# Changing an antibody Fv against a DnaA domain protein

The target is the chromosomal replication initiator DnaA C-terminal domain-containing protein from Sphingobium.

Target sequence: MVERKQYCRQCEARVTLTEASRCASRFCKVKQDWPVTSARYTSPELLAVVANAELVICRLIFRAADGSSDKVAAIRGSSTARGLCDIRMAIIHEAKRLEYSYHKIARAMNRAHPTVMHGHRISRRLYVDDADFRARCDALSVEAA

Starting Fv, numbered sequentially along each chain: VH: EVQLVESGGGLIQPGGSLRLSCAASGFTFSRYEMSWVRQAPGKGLEWVSVIYRTKSTYYADSVKGRFTISRDNSKNTLYLQMNSLRAEDTAVYYCARQPYYFGMDVWGQGTTVTVSS VL: DIQLTQSPSFLSASVGDRVTITCRASQGIDFDLAWYQQKPGKAPKLLIYAASKLASGVPSRFSGSGSGTEFTLTISSLQPEDFATYYCLHSGNESTFGLGTKVEIK

Modelled complex:
């Protein structure tokens, strides 16, 4: 998908969201005006900046999406398709395994805090009971060297 | 074969220090939480400490401030540094592998620590 | 702090008996409870994890049930090799064992 340009007063130019993500100013209008819930993010770094979210959690989202910005938007969107719900639960599970708070996960996932808590509770049961779900979680895992 | 072997136990005077080691083999050590559990003579099991694969650590209140759990993933080895030892620390010390949610599924045979004047 | 109250502390039984051991948590712990068997001079052996899941190699006469605050370990027909001490375990960030239930020959 081709990124559209918007005028940014801090950059004094028309820039894409990707270009604006490199702007040092936290008050960059292109970053501030991009609606988080409808945006197509091209990298986890961009998502982390625009959503004010933990980079590690954003990387989990992109890994679960196989790098597809359309799938990242679907994961952060409202669809209740089972495949997306399973993916969301795997991301939540692995972010909690890394000891991130529900608040930080909710921000990165574009979800309400109670929804993340509920998803985590279900994901714990699935991790124990469902070998396919467990394999998905383990594939998302970030390991220390 | 998944195996854990503890070492470093012995007789020590109160106030002394010991370092326990647990050599792991047969599995990807860096992917597991690892724990120490102890059992005083004739008593039940007492959890001592855990180290997560993130290297976050937690301790039982009875050892907090005196014991330090650590791991060296390059050597597949878990450690427990025990300082300011007391008579009540006398126990068999087990290391255990703790897969996430699956309980402590593999245990070593233990190493005995005796704290006595 | 989570406390586990295990009962009974001591149980005398015959081969073939149905044995039930309980573990009560001071707070809700969902399904985060495991059961262990320990024989003298040996390391503990995992029997049940996640409240009700049978560990690999454990005979089907062992079963676990419960959630929240009350959990049971059941041995449907006690065998000679089942005379041992049994412990429940809760594993959160910190872990806690119950005090144990010793099962002896009547």

All structures and binding effects here are computed by a model, not measured.

## Light-chain K53→E

Incorporating light-chain K53→E is predicted to reduce affinity. In CDR-L2, the lysine rests against target V128 and forms a salt bridge with target D129. The variant has no reliable modelled pose, plausibly because glutamate turns that attraction into repulsion. The starting design remains the running best.

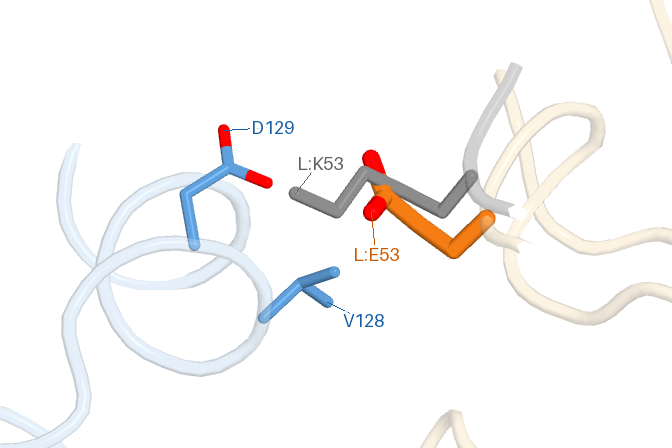
Light-chain K53→E beside target V128 and D129, with the old side chain gray, the new one orange and target residues blue. Dashes in these pictures mark polar contacts in a single prediction; the discussion ignores those that don't recur across predictions.

## Heavy-chain R31→K / light-chain Y49→R

Variant heavy-chain R31→K / light-chain Y49→R shows a computed loss in affinity. R31, in CDR-H1, forms a salt bridge with target E143, while framework Y49 only grazes target V128. The variant cannot be placed confidently, and neither change can be blamed alone. Both are dropped.

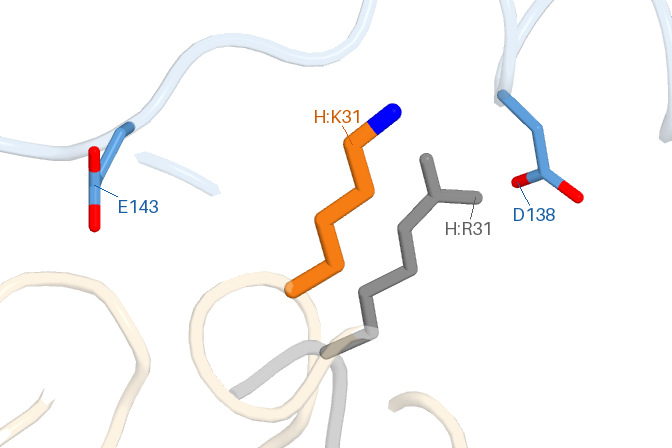
Heavy-chain R31→K with target D138 and E143.

## Light-chain F31→D

With light-chain F31→D, the binder is expected to grip the target far worse. The CDR-L1 phenylalanine lies against target R124, R125 and V128, and no dependable pose emerges without it. Aspartate could complement the arginines, but the ring's broad packing surface seems to matter more. F31 stays.

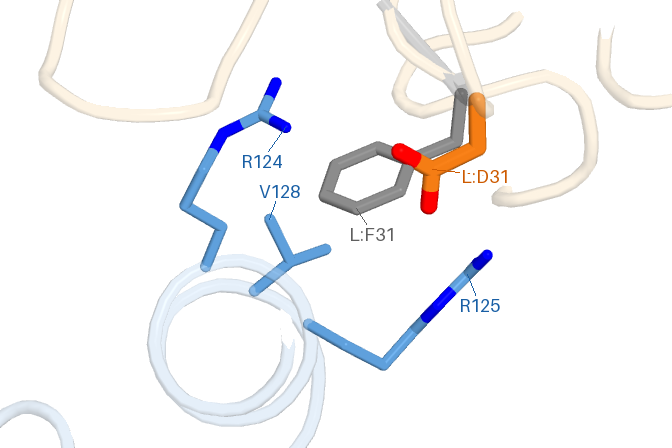
Light-chain F31→D laid onto the earlier design's pose, with target R124, R125 and V128.

## Heavy-chain K55→G

Incorporating heavy-chain K55→G is predicted to boost affinity. The CDR-H2 lysine has no lasting contact, and glycine merely brushes target A144, so contacts do not explain the gain. Glycine may let the loop bend more comfortably. This variant becomes the running best.

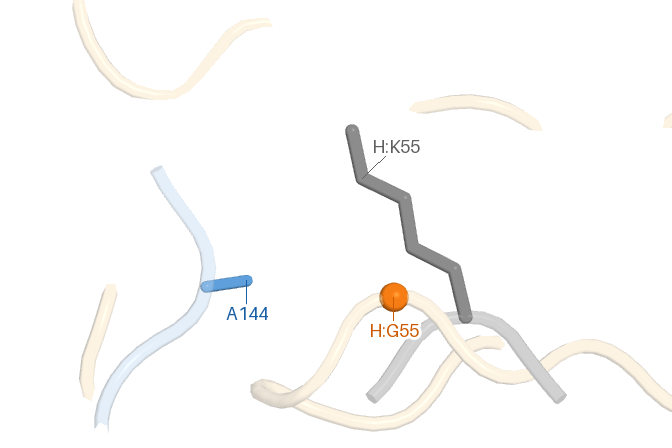
Heavy-chain K55→G with target A144.

## Heavy-chain R53→L

Modelled against the target, variant heavy-chain R53→L loses affinity. The CDR-H2 arginine sits near the like charge of target R97, but hydrogen-bonds to target S141 and, backbone to backbone, to A144. Leucine only leans on A144. New contacts elsewhere, with target A144 and V128, apparently do not repay the lost bonds, and R53 stays.

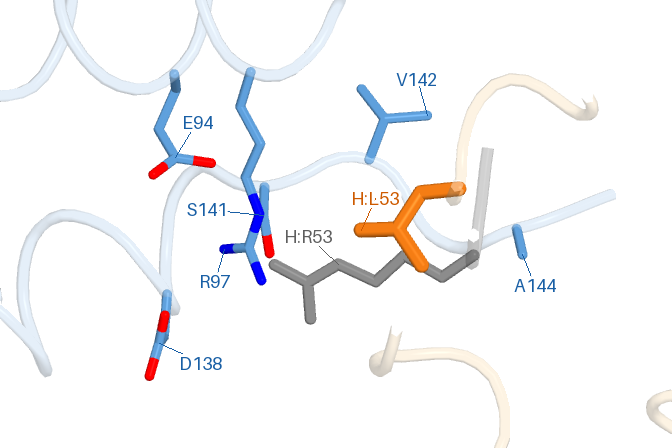
Heavy-chain R53→L among target residues including R97, S141 and A144.

## Heavy-chain R31→N / light-chain D30→I

With heavy-chain R31→N / light-chain D30→I, the predicted grip is far worse. R31 hardly reaches target E143 in the running best, whereas D30, in CDR-L1, forms salt bridges with target R124 and R125. Losing those bridges may explain why no convincing pose is found, though the two effects cannot be separated. Neither change is kept.

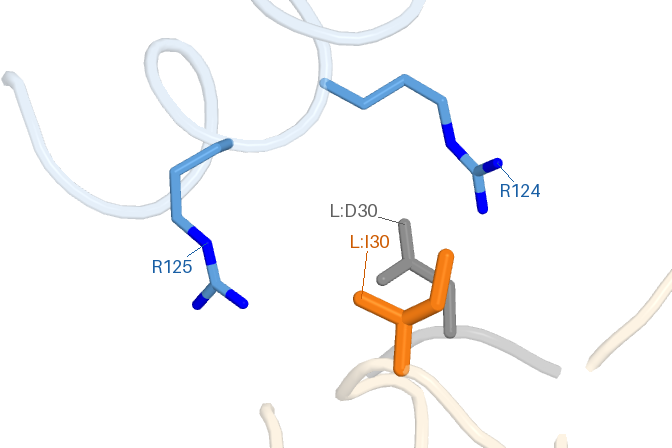
Light-chain D30→I with target R124 and R125.

## Heavy-chain R53→F / Y101→E

Incorporating heavy-chain R53→F / Y101→E is expected to reduce affinity. F53 exchanges the arginine's hydrogen bonds for packing against target R97 and L98. In CDR-H3, E101 keeps the tyrosine's hydrogen bond to target H93 and gains a salt bridge with R124, but gives up packing against H93 and V128.

Light-chain D30 also loses its bridge to target R124, and light-chain K53 its contact with target V128. The pair is discarded, with each change's share unknown.

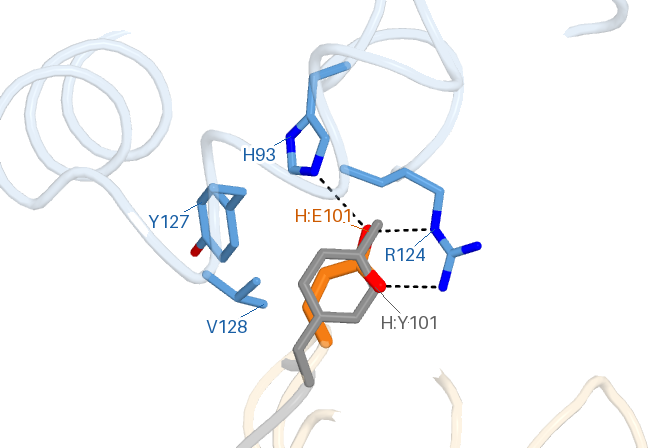
Heavy-chain Y101→E with target H93, R124, Y127 and V128.

## Heavy-chain Y52→K / Y101→E

Variant heavy-chain Y52→K / Y101→E shows a computed gain in affinity. In CDR-H2, Y52 has no stable contact, and K52 just reaches target E99. E101 again hydrogen-bonds to target H93, lies against R124 and Y127, and forms a salt bridge with R124.

Both changes bring a charge near its opposite, which may outweigh light-chain D30 losing target R124 and light-chain F31 losing target V128. They enter the running best together.

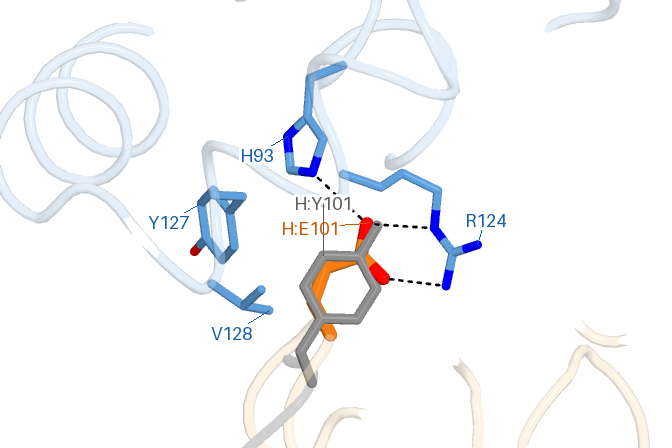
Heavy-chain Y101→E beside target H93, R124, Y127 and V128.

## Light-chain D30→E

With light-chain D30→E, the binder is predicted to grip about the same. D30 now only skims target R121, while the longer glutamate forms a salt bridge with target R124. That arginine already has acidic partners, so another may add little. The running best keeps D30.

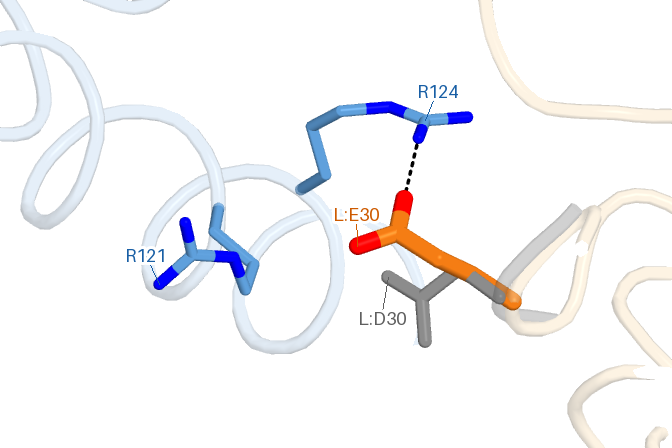
Light-chain D30→E with target R121 and R124.

## Heavy-chain Y100→F / F102→E

Incorporating heavy-chain Y100→F / F102→E lowers the modelled affinity. In CDR-H3, F100 retains the tyrosine's packing against target H93 and R97 and adds Y127. E102, however, holds none of the phenylalanine's contacts with target Y127, V128 and R134. That lost packing is the likelier cause, though it is not isolated. Both changes are dropped.

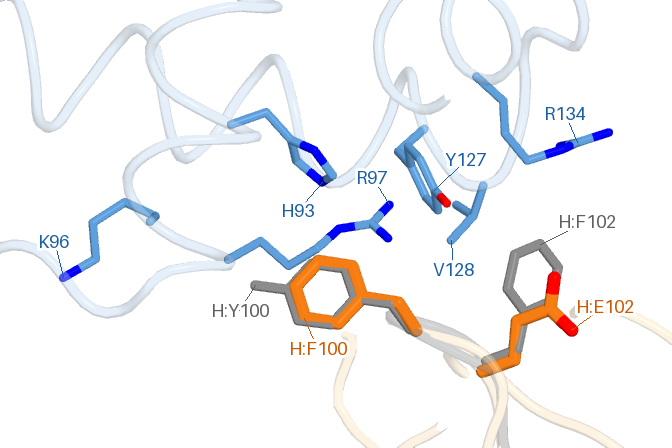
Heavy-chain Y100→F / F102→E with target H93, K96, R97, Y127, V128 and R134.

## Light-chain A50→Q

Modelled against the target, variant light-chain A50→Q gains affinity. The CDR-L2 alanine touches only target V128. Glutamine keeps that contact, hydrogen-bonds to the backbone of target R124, and bonds through its own backbone to target R125.

Packing also appears between heavy-chain E101 and target H93, light-chain F31 and target R121, and light-chain Y49 and target V128, suggesting a snugger fit overall. Q50 joins the running best.

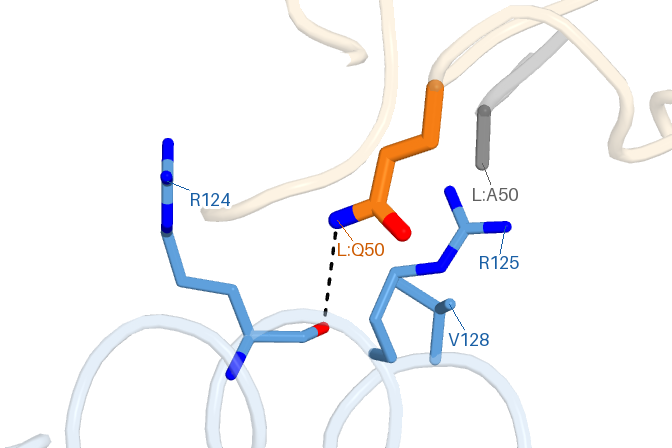
Light-chain A50→Q with target R124, R125 and V128.

## Light-chain Y49→D

With light-chain Y49→D, the expected grip is worse. The framework tyrosine now rests on target V128, whereas aspartate finds no steady partner, probably being too short and polar for that surface. Light-chain D30 also loses target R121, and heavy-chain E101 its packing against target H93. Y49 stays.

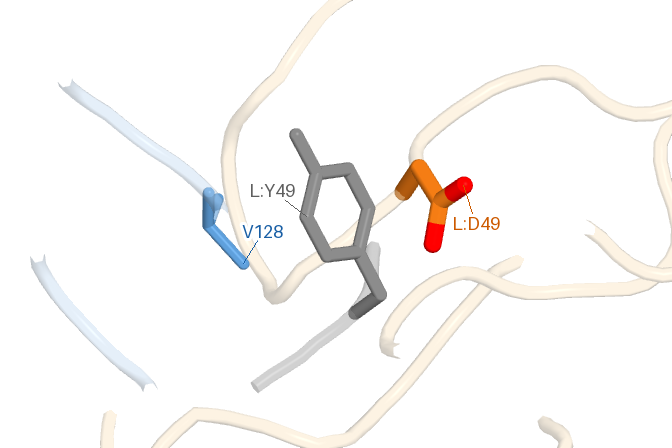
Light-chain Y49→D with target V128.

## Heavy-chain E101→Y

Incorporating heavy-chain E101→Y is predicted to reduce affinity sharply. Glutamate hydrogen-bonds to target H93 and nestles against H93, R124 and Y127, and restoring tyrosine leaves no trustworthy pose. Tyrosine fits here in earlier designs, so the preference may depend on heavy-chain K52 or light-chain Q50. E101 is retained.

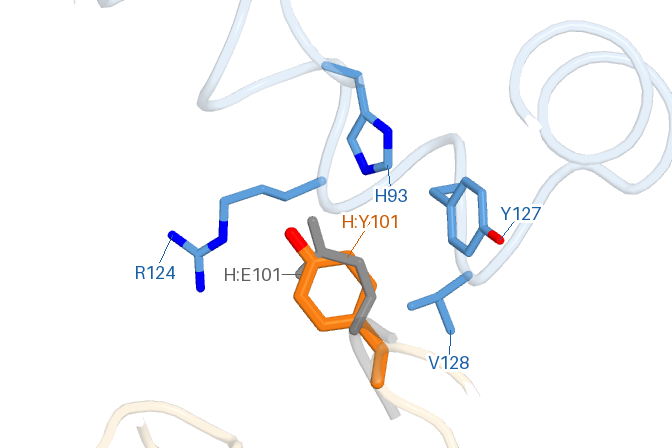
Heavy-chain E101→Y with target H93, R124, Y127 and V128.

## Heavy-chain S56→Y

Variant heavy-chain S56→Y shows a computed loss in affinity. The CDR-H2 serine hydrogen-bonds to target E99, while tyrosine only presses against it. Heavy-chain Y58 gains packing there, but heavy-chain T54 loses its hydrogen bond to the same glutamate. The bulky ring seems to disturb a polar network, and S56 stays.

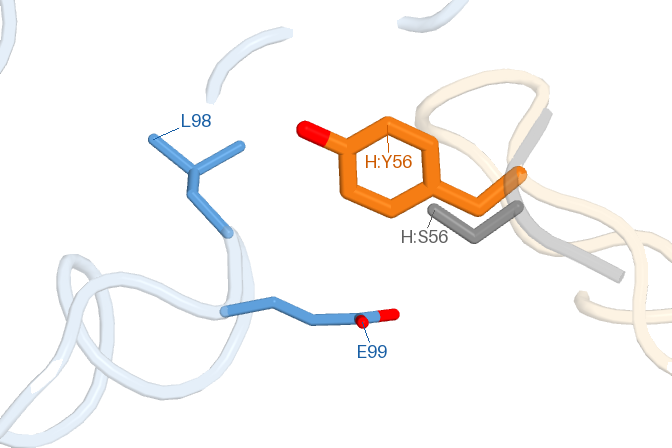
Heavy-chain S56→Y with target L98 and E99.

## Light-chain K53→D

With light-chain K53→D, the binder is predicted to grip far worse. Although near the positive target R125, lysine still contacts target V128 and pairs with D129. Aspartate, like glutamate earlier, yields no reliable pose, suggesting that target D129 sets the charge preference here. K53 stays.

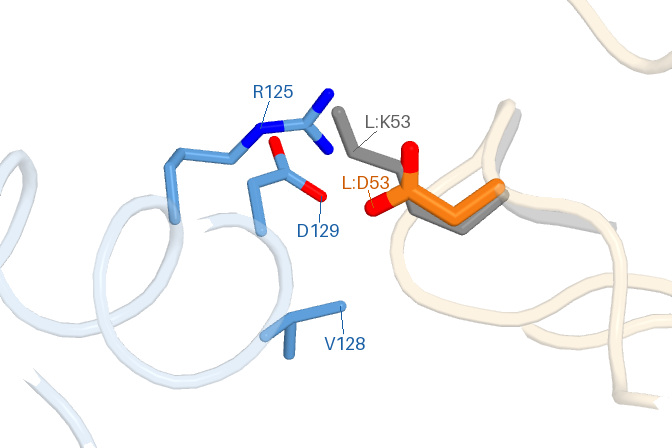
Light-chain K53→D with target R125, V128 and D129.

## Heavy-chain Y100→H / light-chain Q50→A

Incorporating heavy-chain Y100→H / light-chain Q50→A is expected to reduce affinity greatly. Histidine adds hydrogen bonds to target H93 and R97 and shifts its packing from H93 to Y127. Alanine keeps target V128 but loses the bonds to R124 and R125, and several packing contacts elsewhere disappear. Undoing Q50 probably contributes, although histidine's part is unknown. Neither change is kept.

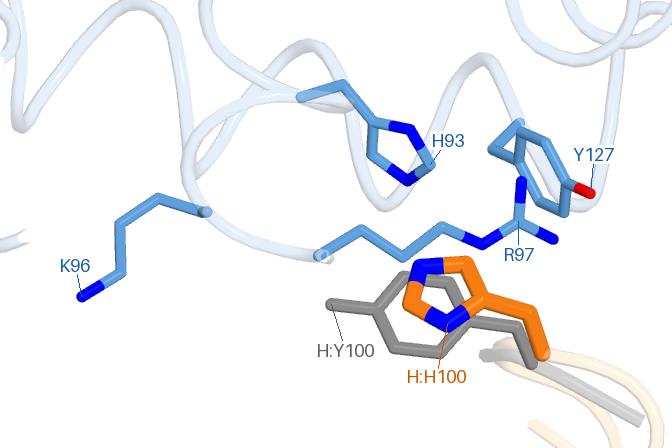
Heavy-chain Y100→H with target H93, K96, R97 and Y127.

## The resulting design

The overall best carries heavy-chain Y52→K / K55→G / Y101→E and light-chain A50→Q. It is predicted to bind far better than the start, with a confidently modelled interface.

Final sequence: VH: EVQLVESGGGLIQPGGSLRLSCAASGFTFSRYEMSWVRQAPGKGLEWVSVIKRTGSTYYADSVKGRFTISRDNSKNTLYLQMNSLRAEDTAVYYCARQPYEFGMDVWGQGTTVTVSS VL: DIQLTQSPSFLSASVGDRVTITCRASQGIDFDLAWYQQKPGKAPKLLIYQASKLASGVPSRFSGSGSGTEFTLTISSLQPEDFATYYCLHSGNESTFGLGTKVEIK

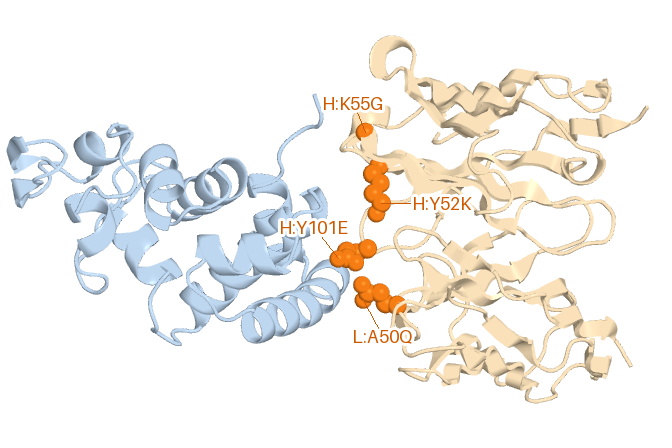
The whole final complex, with the target pale blue, the binder pale orange and side chains that differ from the start as orange spheres.

## What this target wants from a binder

Along the target's helical surface from R121 to R134, the predictions favor aromatic packing from heavy-chain F102 and light-chain F31 and Y49. Around those rings, they favor acids at light-chain 30 and 32 facing target R121 and R124, a hydrogen-bonding glutamine at light-chain 50, and lysine at light-chain 53 facing target D129.

Near target H93 and R97, the favored design has an aromatic at heavy-chain 100 and, in the final context, glutamate at 101. Target E99 takes hydrogen bonds from the hydroxyl-bearing heavy-chain T54, S56 and Y58. In that loop, the predictions favor glycine at 55 and arginine over leucine at 53, while K52 is supported only as part of a pair.

The predictions argue against acids at light-chain 53, bulk at heavy-chain 56, and aspartate in place of light-chain F31 or Y49. Glutamate at heavy-chain 102 is probably unfavorable too. Even on this arginine-rich surface, an added acid is not expected to help everywhere, so weigh it against the packing it removes.